Editing a minibinder against 3-dehydroquinate dehydratase

The target is 3-dehydroquinate dehydratase from Liliopsida.

Target sequence: MAGRNNSTLLCVSLVAKTVEEMLIDMGRAKAAGADVVEIRLDNLAAFSPRQDLERLLRDRPLPALVTYRPKWEGGEYEGDDVKRLDALRLAMEMGADYVDVELKVAPEFANSIAGEKPEKFKLIVSSHNYESTPSMEVLGDLVASIQVAGADIVKIVTTAVNITDVARMFQVMVHCQVSC

Starting binder sequence: MKKLKKLKPEDFLIALKRIKQYPHILVVAIKEGDTVHVVFYDDDGEILMRVTYDDDGNLDIEF

Backbone model:
């Protein structure tokens, strides 16, 4: 992901059920050579946004990506989407290095933080297709849509079932330009 | 752990053929500007391969 040298990046996802366990796992991720930790808020059994984000972010040993993934995009969160997006905005306000927001809601989210986005903060806009890898044309349109939605970082997750699916993903990511 | 090398097309095909043995691969692709990272996972969530293409045009592949 976004690293200081851009030579090799390792992001470790933290999926613990408690804040205490996530904090321990951050230390383990750093010791194992991770460059970024992804805090999956949707995996917490109980979440008090301001209190828990303060604990998670204050003493983080690595740059932190905060993600609050809804069920409809492959995560665990089933609640009110306004509250979910408010928590992501709060994470940004409290100093998270990255926030991951799904393409479906990214234009709304990016607009809501316009003018308030910290200089070093970067918005990841993501799209997940756990069933297949689309055609080159669909993938190119997807990258363009994510960029137009306000992404600083494009994230696309697909399932490949053959070597040409793999090649297609790499080709699109390397060669796709902003104006598709 | 930094691997700064320029791979020819045949080197890339060899890497792809190694992962061909897996029936389903989760592909996580990340792009910031001209920098691209792609990570490939098996069904158990284990990393099969990582590919980095940096903004200098260097391609690095790790298994």
């Amino acid at each position: 992901m976004a690293g200081r040298n851009n030579s090799t990046l390792l992001c470790v996802s933290l999926v613990a059920k408690t804040v205490e366990e996530m904090l321990i796992d951050m230390g383990r991720a750093k010791a194992a050579g991770a460059d970024v930790v992804e805090i999956r808020l949707d995996n917490l059994a109980a979440f008090s946004p301001r209190q828990d984000l303060e604990r998670l972010l204050r003493d983080r040993p690595l740059p932190a990506l905060v993600t609050y993934r809804p069920k409809w995009e492959g995560g665990e969160y089933e609640g009110d989407d306004v509250k979910r997006l408010d928590a992501l905005r709060l994470a940004m306000e409290m100093g998270a290095d990255y926030v991951d927001v799904e393409l479906k809601v990214a234009p709304e989210f990016a607009n809501s933080i316009a003018g308030e986005k910290p200089e070093k903060f970067k918005l990841i806009v993501s799209s997940h297709n756990y069933e297949s890898t689309p055609s080159m044309e669909v993938l190119g349109d997807l990258v363009a849509s994510i960029q137009v939605a306000g992404a600083d970082i494009v994230k696309i997750v697909t399932t490949a079932v053959n070597i040409t699916d793999v090649a297609r993903m790499f080709q699109v990511m390397v060669h796709c330009q902003v104006s598709c | 752990m930094k691997k700064l090398k320029k791979l020819k097309p045949e080197d890339f095909l060899i890497a792809l053929k190694r992962i061909k043995q897996y029936p389903h691969i989760l592909v996580v692709a990340i792009k910031e500007g001209d920098t691209v990272h792609v990570v490939f996972y098996d069904d158990d969530g284990e990393i099969l391969m990582r590919v980095t293409y940096d903004d200098d045009g260097n391609l690095d592949i790790e298994f």

None of these binders has been made or tested, and all structures and binding effects are computed.

The first design carries E32D and E62K. Binding is predicted to hold. At the end of the binder's first strand, aspartate keeps the glutamate's salt bridge to target K122 and its contact with I153, so a shorter acid appears to serve. Binder position 62, in the fourth strand, only grazes target T8 with either charge. The starting binder remains the running best.

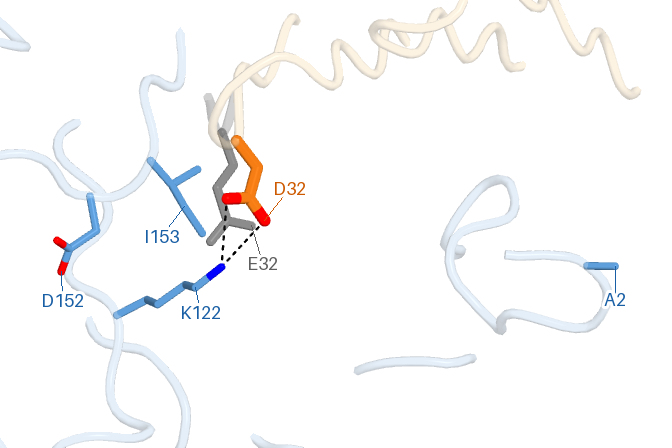
E32D beside target K122, D152 and I153, with the old side chain gray, the new one orange and target residues blue. Only one of the repeated predictions is pictured each time, with dashes for its possible hydrogen bonds; some don't hold up in repeat predictions, and the text doesn't count them.

Against the running best, P23D likely ties on binding. Both proline and aspartate in this binder loop only brush target A160 and V161, probably too lightly to matter. The edit is not kept.

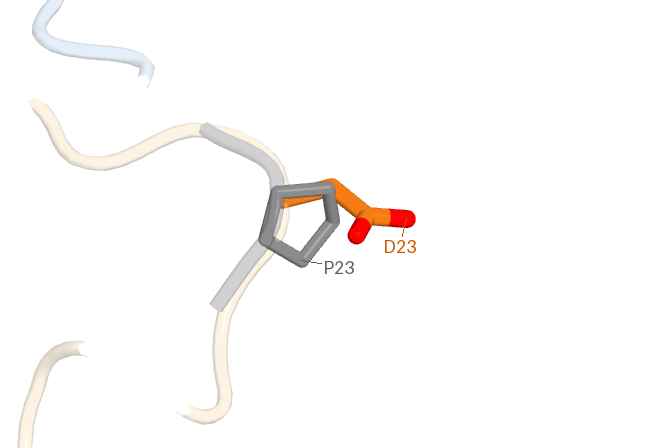
P23D, with no target residue close enough to be drawn.

The variant with I25F and A29D is expected to lose a great deal of affinity. In the running best, binder I25 and A29 form backbone hydrogen bonds with target A160 and I156, pairing the first strand with the target's own, and A29 lies against target M173. The variant cannot be placed reliably, so its contacts are unknown. Burying a charge beside methionine is a plausible cause, though the bulkier F25 may contribute.

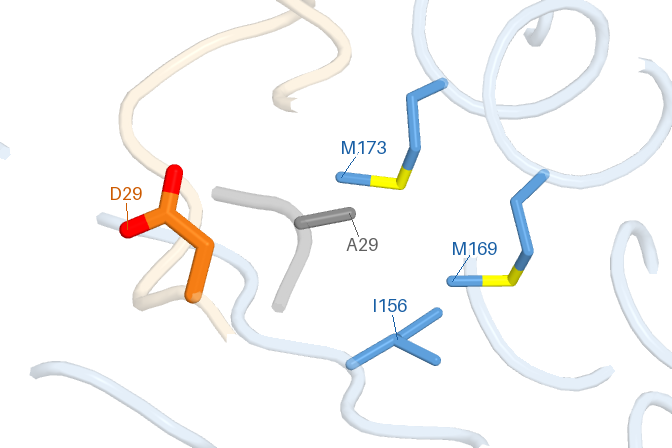
A29D laid onto the earlier design's pose, with target I156, M169 and M173.

Within the binder, the H24F and V36L edits decrease predicted affinity. In the loop, F24 rests against target T159 and V161, which histidine hardly reached. In the second strand, however, L36 keeps target M173 but loses V174, and binder Y53 loses V174 too. Disturbed packing on this hydrophobic helix may outweigh the new loop contacts, and neither edit is kept.

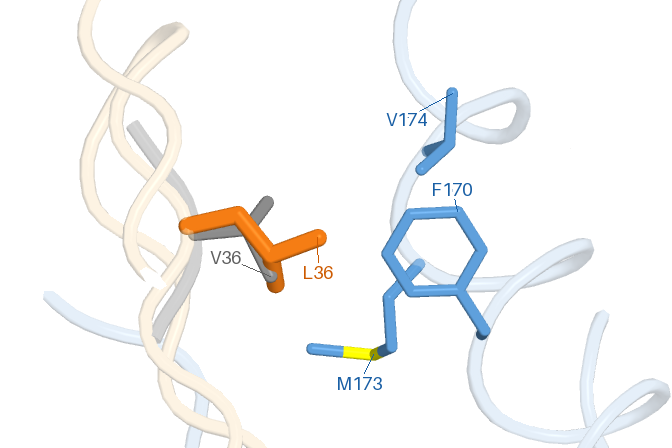
V36L with target F170, M173 and V174.

On this prediction, I25M with E32L would make binding weaker. Binder M25 preserves the backbone bond to target A160. Binder L32 still touches target I153 but cannot form the salt bridge with K122, and a new contact between binder K31 and target V154 evidently does not compensate. The missing charge pair is the likeliest explanation, although the edits are not separated.

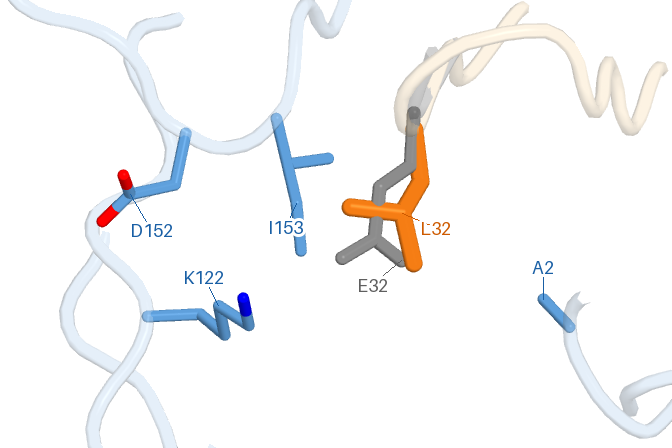
E32L with target K122, D152 and I153.

Against the target, the I14L form is predicted to perform on a par with the running best. Neither side chain at this position in the binder's helix makes lasting contact with the target, which fits a neutral exchange. The running best is unchanged.

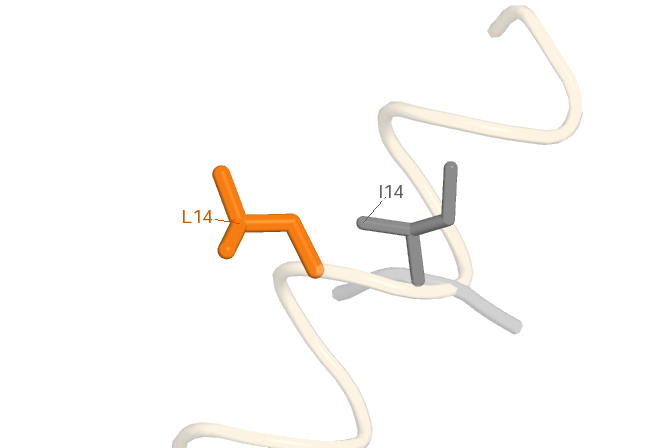
I14L, with no target residue near enough to show.

Predicted binding with D60W improves. The aspartate in the binder's fourth strand skims target S7 and T8, while the tryptophan has no persistent target contact in this model. Elsewhere, binder L4 settles against target T8. The effect may be indirect, as the contacts do not clearly explain it. This design becomes the running best.

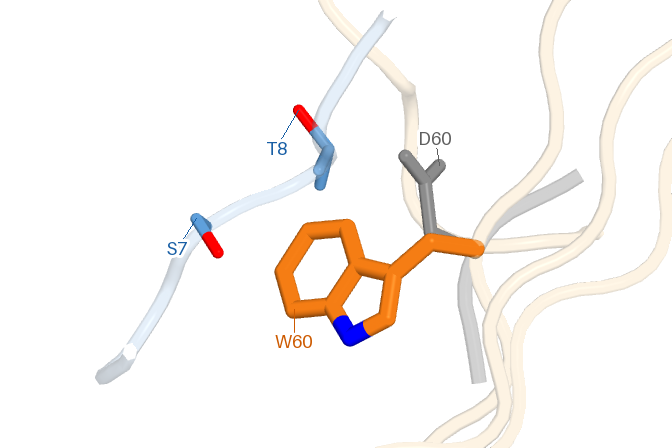
D60W with target S7 and T8.

Against the running best, F40A with I47Q likely ties on binding. Alanine removes the second-strand ring that met target V166, and glutamine gives up a faint loop contact with target L10. Meanwhile, binder V36 and Y53 gain contact with target F170, and binder I19 with target N162. These neighbors may make up for the lost ring. Neither edit is carried forward.

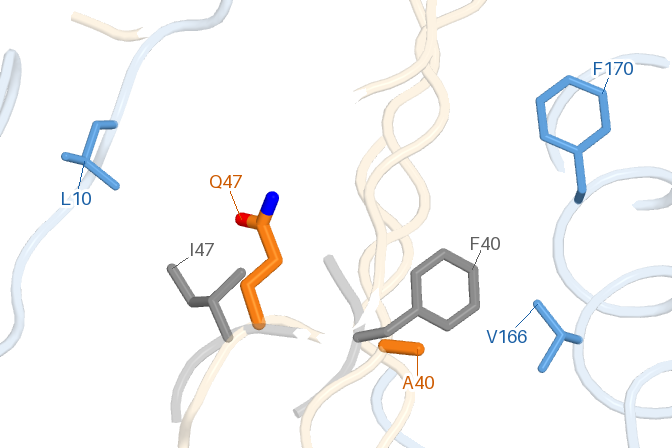
F40A and I47Q with target L10, V166 and F170.

The variant with V27Q and E32W is expected to lose affinity sharply. Binder Q27 retains the backbone bond to target T158 and the contact with M169, adding hydrogen bonds to T133 and T158 and contacts with A160 and V166. Binder W32 trades the salt bridge to target K122 for contacts with L9 and Y98. The binder shifts, however, and its A29 and K31 both lose target M173. A polar group in a hydrophobic site, a bulky ring replacing an acid, or both may be responsible. New contacts need not help when established ones are displaced.

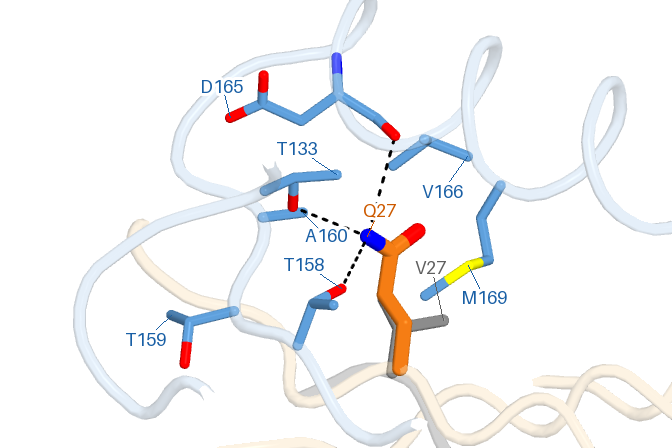
V27Q with target T133, T158, A160, V166 and M169.

Within the binder, the L4M and I30L edits increase predicted affinity. In the first strand, isoleucine touched target K155, whereas leucine reaches both K155 and I153. Its branch point lies farther from the backbone, which may suit this surface. In the binder's opening loop, M4 gives up contact with target T8 and only brushes N6. The contacts point toward I30L, but neither edit is tried alone. Both join D60W in the new running best.

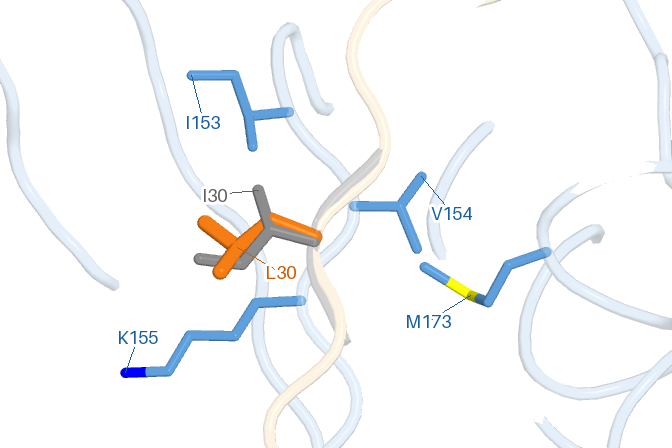
I30L with target I153, V154, K155 and M173.

On this prediction, K2I with H37R would make binding no different. Binder loop position 2 exchanges a glancing contact with target S7 for one with L10. In the second strand, the longer R37 keeps histidine's contact with target L9 and adds S7, but gains no salt bridge. This edge of the interface seems tolerant, and the edits are set aside.

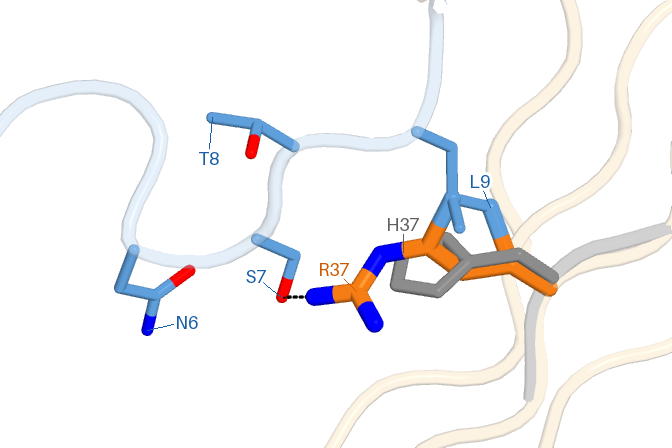
H37R with target N6, S7, T8 and L9.

Against the target, the form with M4L and K31L is predicted to perform worse than the running best. Binder L4 regains target T8 and forms a backbone bond with N6. In the first strand, L31 keeps its backbone bond to target V154 and touches V154, C176 and Q177, but loses the lysine's contact with M173 and its hydrogen bond to that residue's backbone. New hydrogen bonds from binder D34 to target Q177 and from binder T52 to target T8 apparently fall short of replacing them.

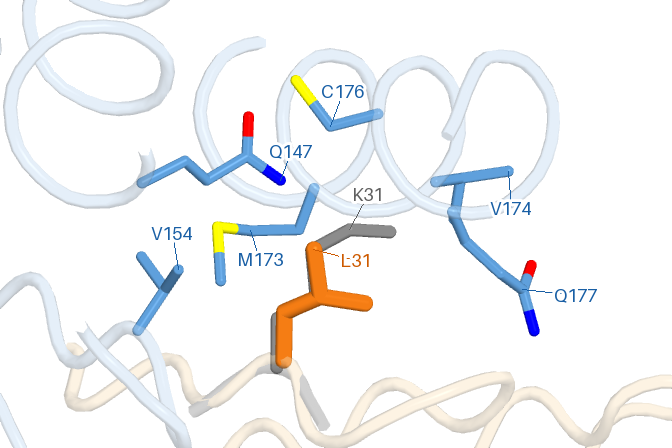
K31L, made together with M4L, with target V154, M173, C176 and Q177.

Predicted binding with K31L alone worsens, so this edit is sufficient for a loss. Leucine again keeps the strand pairing and touches target V154 and Q177, but loses both interactions with M173. Lysine probably fits because its hydrocarbon stem can lie along the methionine while its amino group reaches a backbone carbonyl near the end of the target's helix. The binder keeps K31.

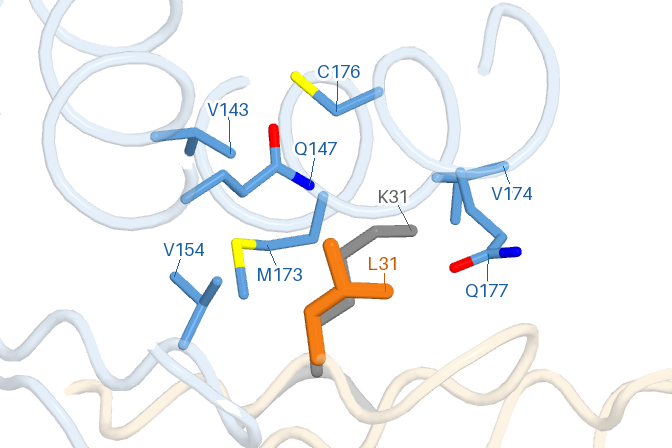
K31L with target Q147, V154, M173 and Q177.

Against the running best, M4L with V38M likely ties on binding. Binder L4 lies against target S7 and T8, and binder R50 gains a hydrogen bond to T8. In the second strand, M38 keeps valine's contact with target F170 and extends to M169. Unless opposite effects cancel, both positions accept either hydrophobic side chain. The running best retains M4 and V38.

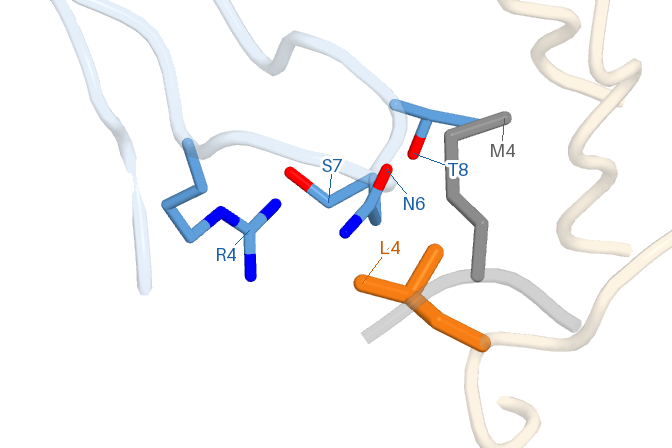
M4L with target R4, N6, S7 and T8.

The V28E variant is expected to keep the affinity of the running best. Glutamate in the binder's first strand maintains the contact with target V157 and adds a salt bridge to K155. The cost of stripping water from the charges, or of giving up a strand-favoring valine, may offset that gain. The edit is not adopted.

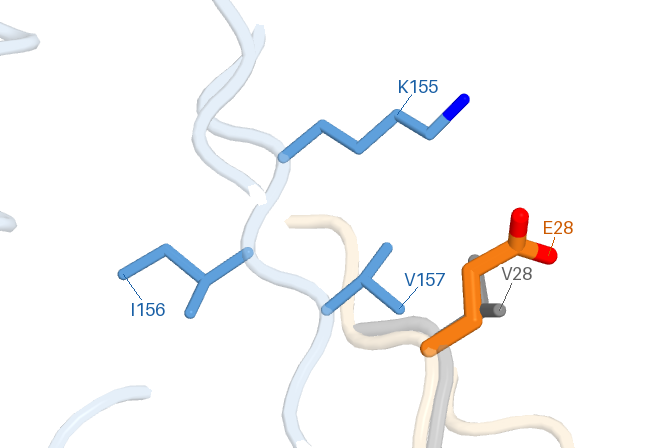
V28E with target K155, I156 and V157.

The best design overall carries L4M, I30L and D60W. It is predicted to bind better than the starting binder, and its interface is modelled with confidence, with W60 now resting against target N6.

Final binder sequence: MKKMKKLKPEDFLIALKRIKQYPHILVVALKEGDTVHVVFYDDDGEILMRVTYDDDGNLWIEF

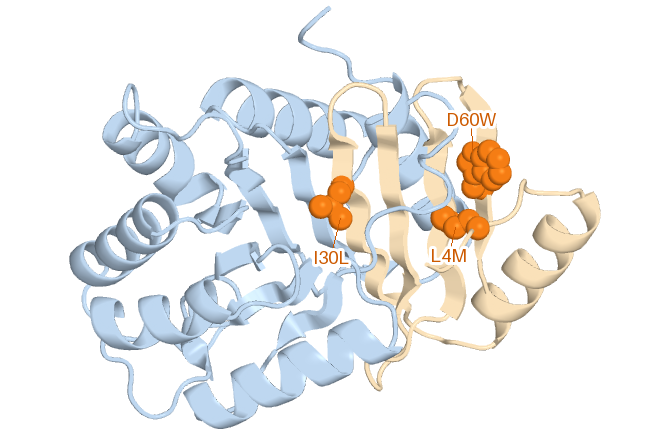
The final complex, with the target pale blue, the binder pale orange and the side chains that differ from the start as orange spheres.

The predictions favor a binder that pairs with the target's strand, through backbone bonds from binder positions 25, 27, 29 and 31 to target A160, T158, I156 and V154. On the side facing target M169 and M173, they favor small nonpolar residues, valine at 27 and alanine at 29, and a lysine at 31 that can hydrogen-bond to the M173 backbone. On the other side, they favor leucine at 30 against target I153 and K155, and an acid at 32 for target K122.

Binder L16, I19, V36, V38, F40, V51 and Y53 cover the hydrophobic helix face formed by target I163, V166, F170, M173 and V174, with some latitude at binder positions 38 and 40. Tryptophan at 60 is also favored, for reasons that remain unclear. The edits to avoid are leucine at 31 and, judging from paired edits only, polar or charged groups at 27 and 29, nonpolar residues at 32 and a larger side chain at 36.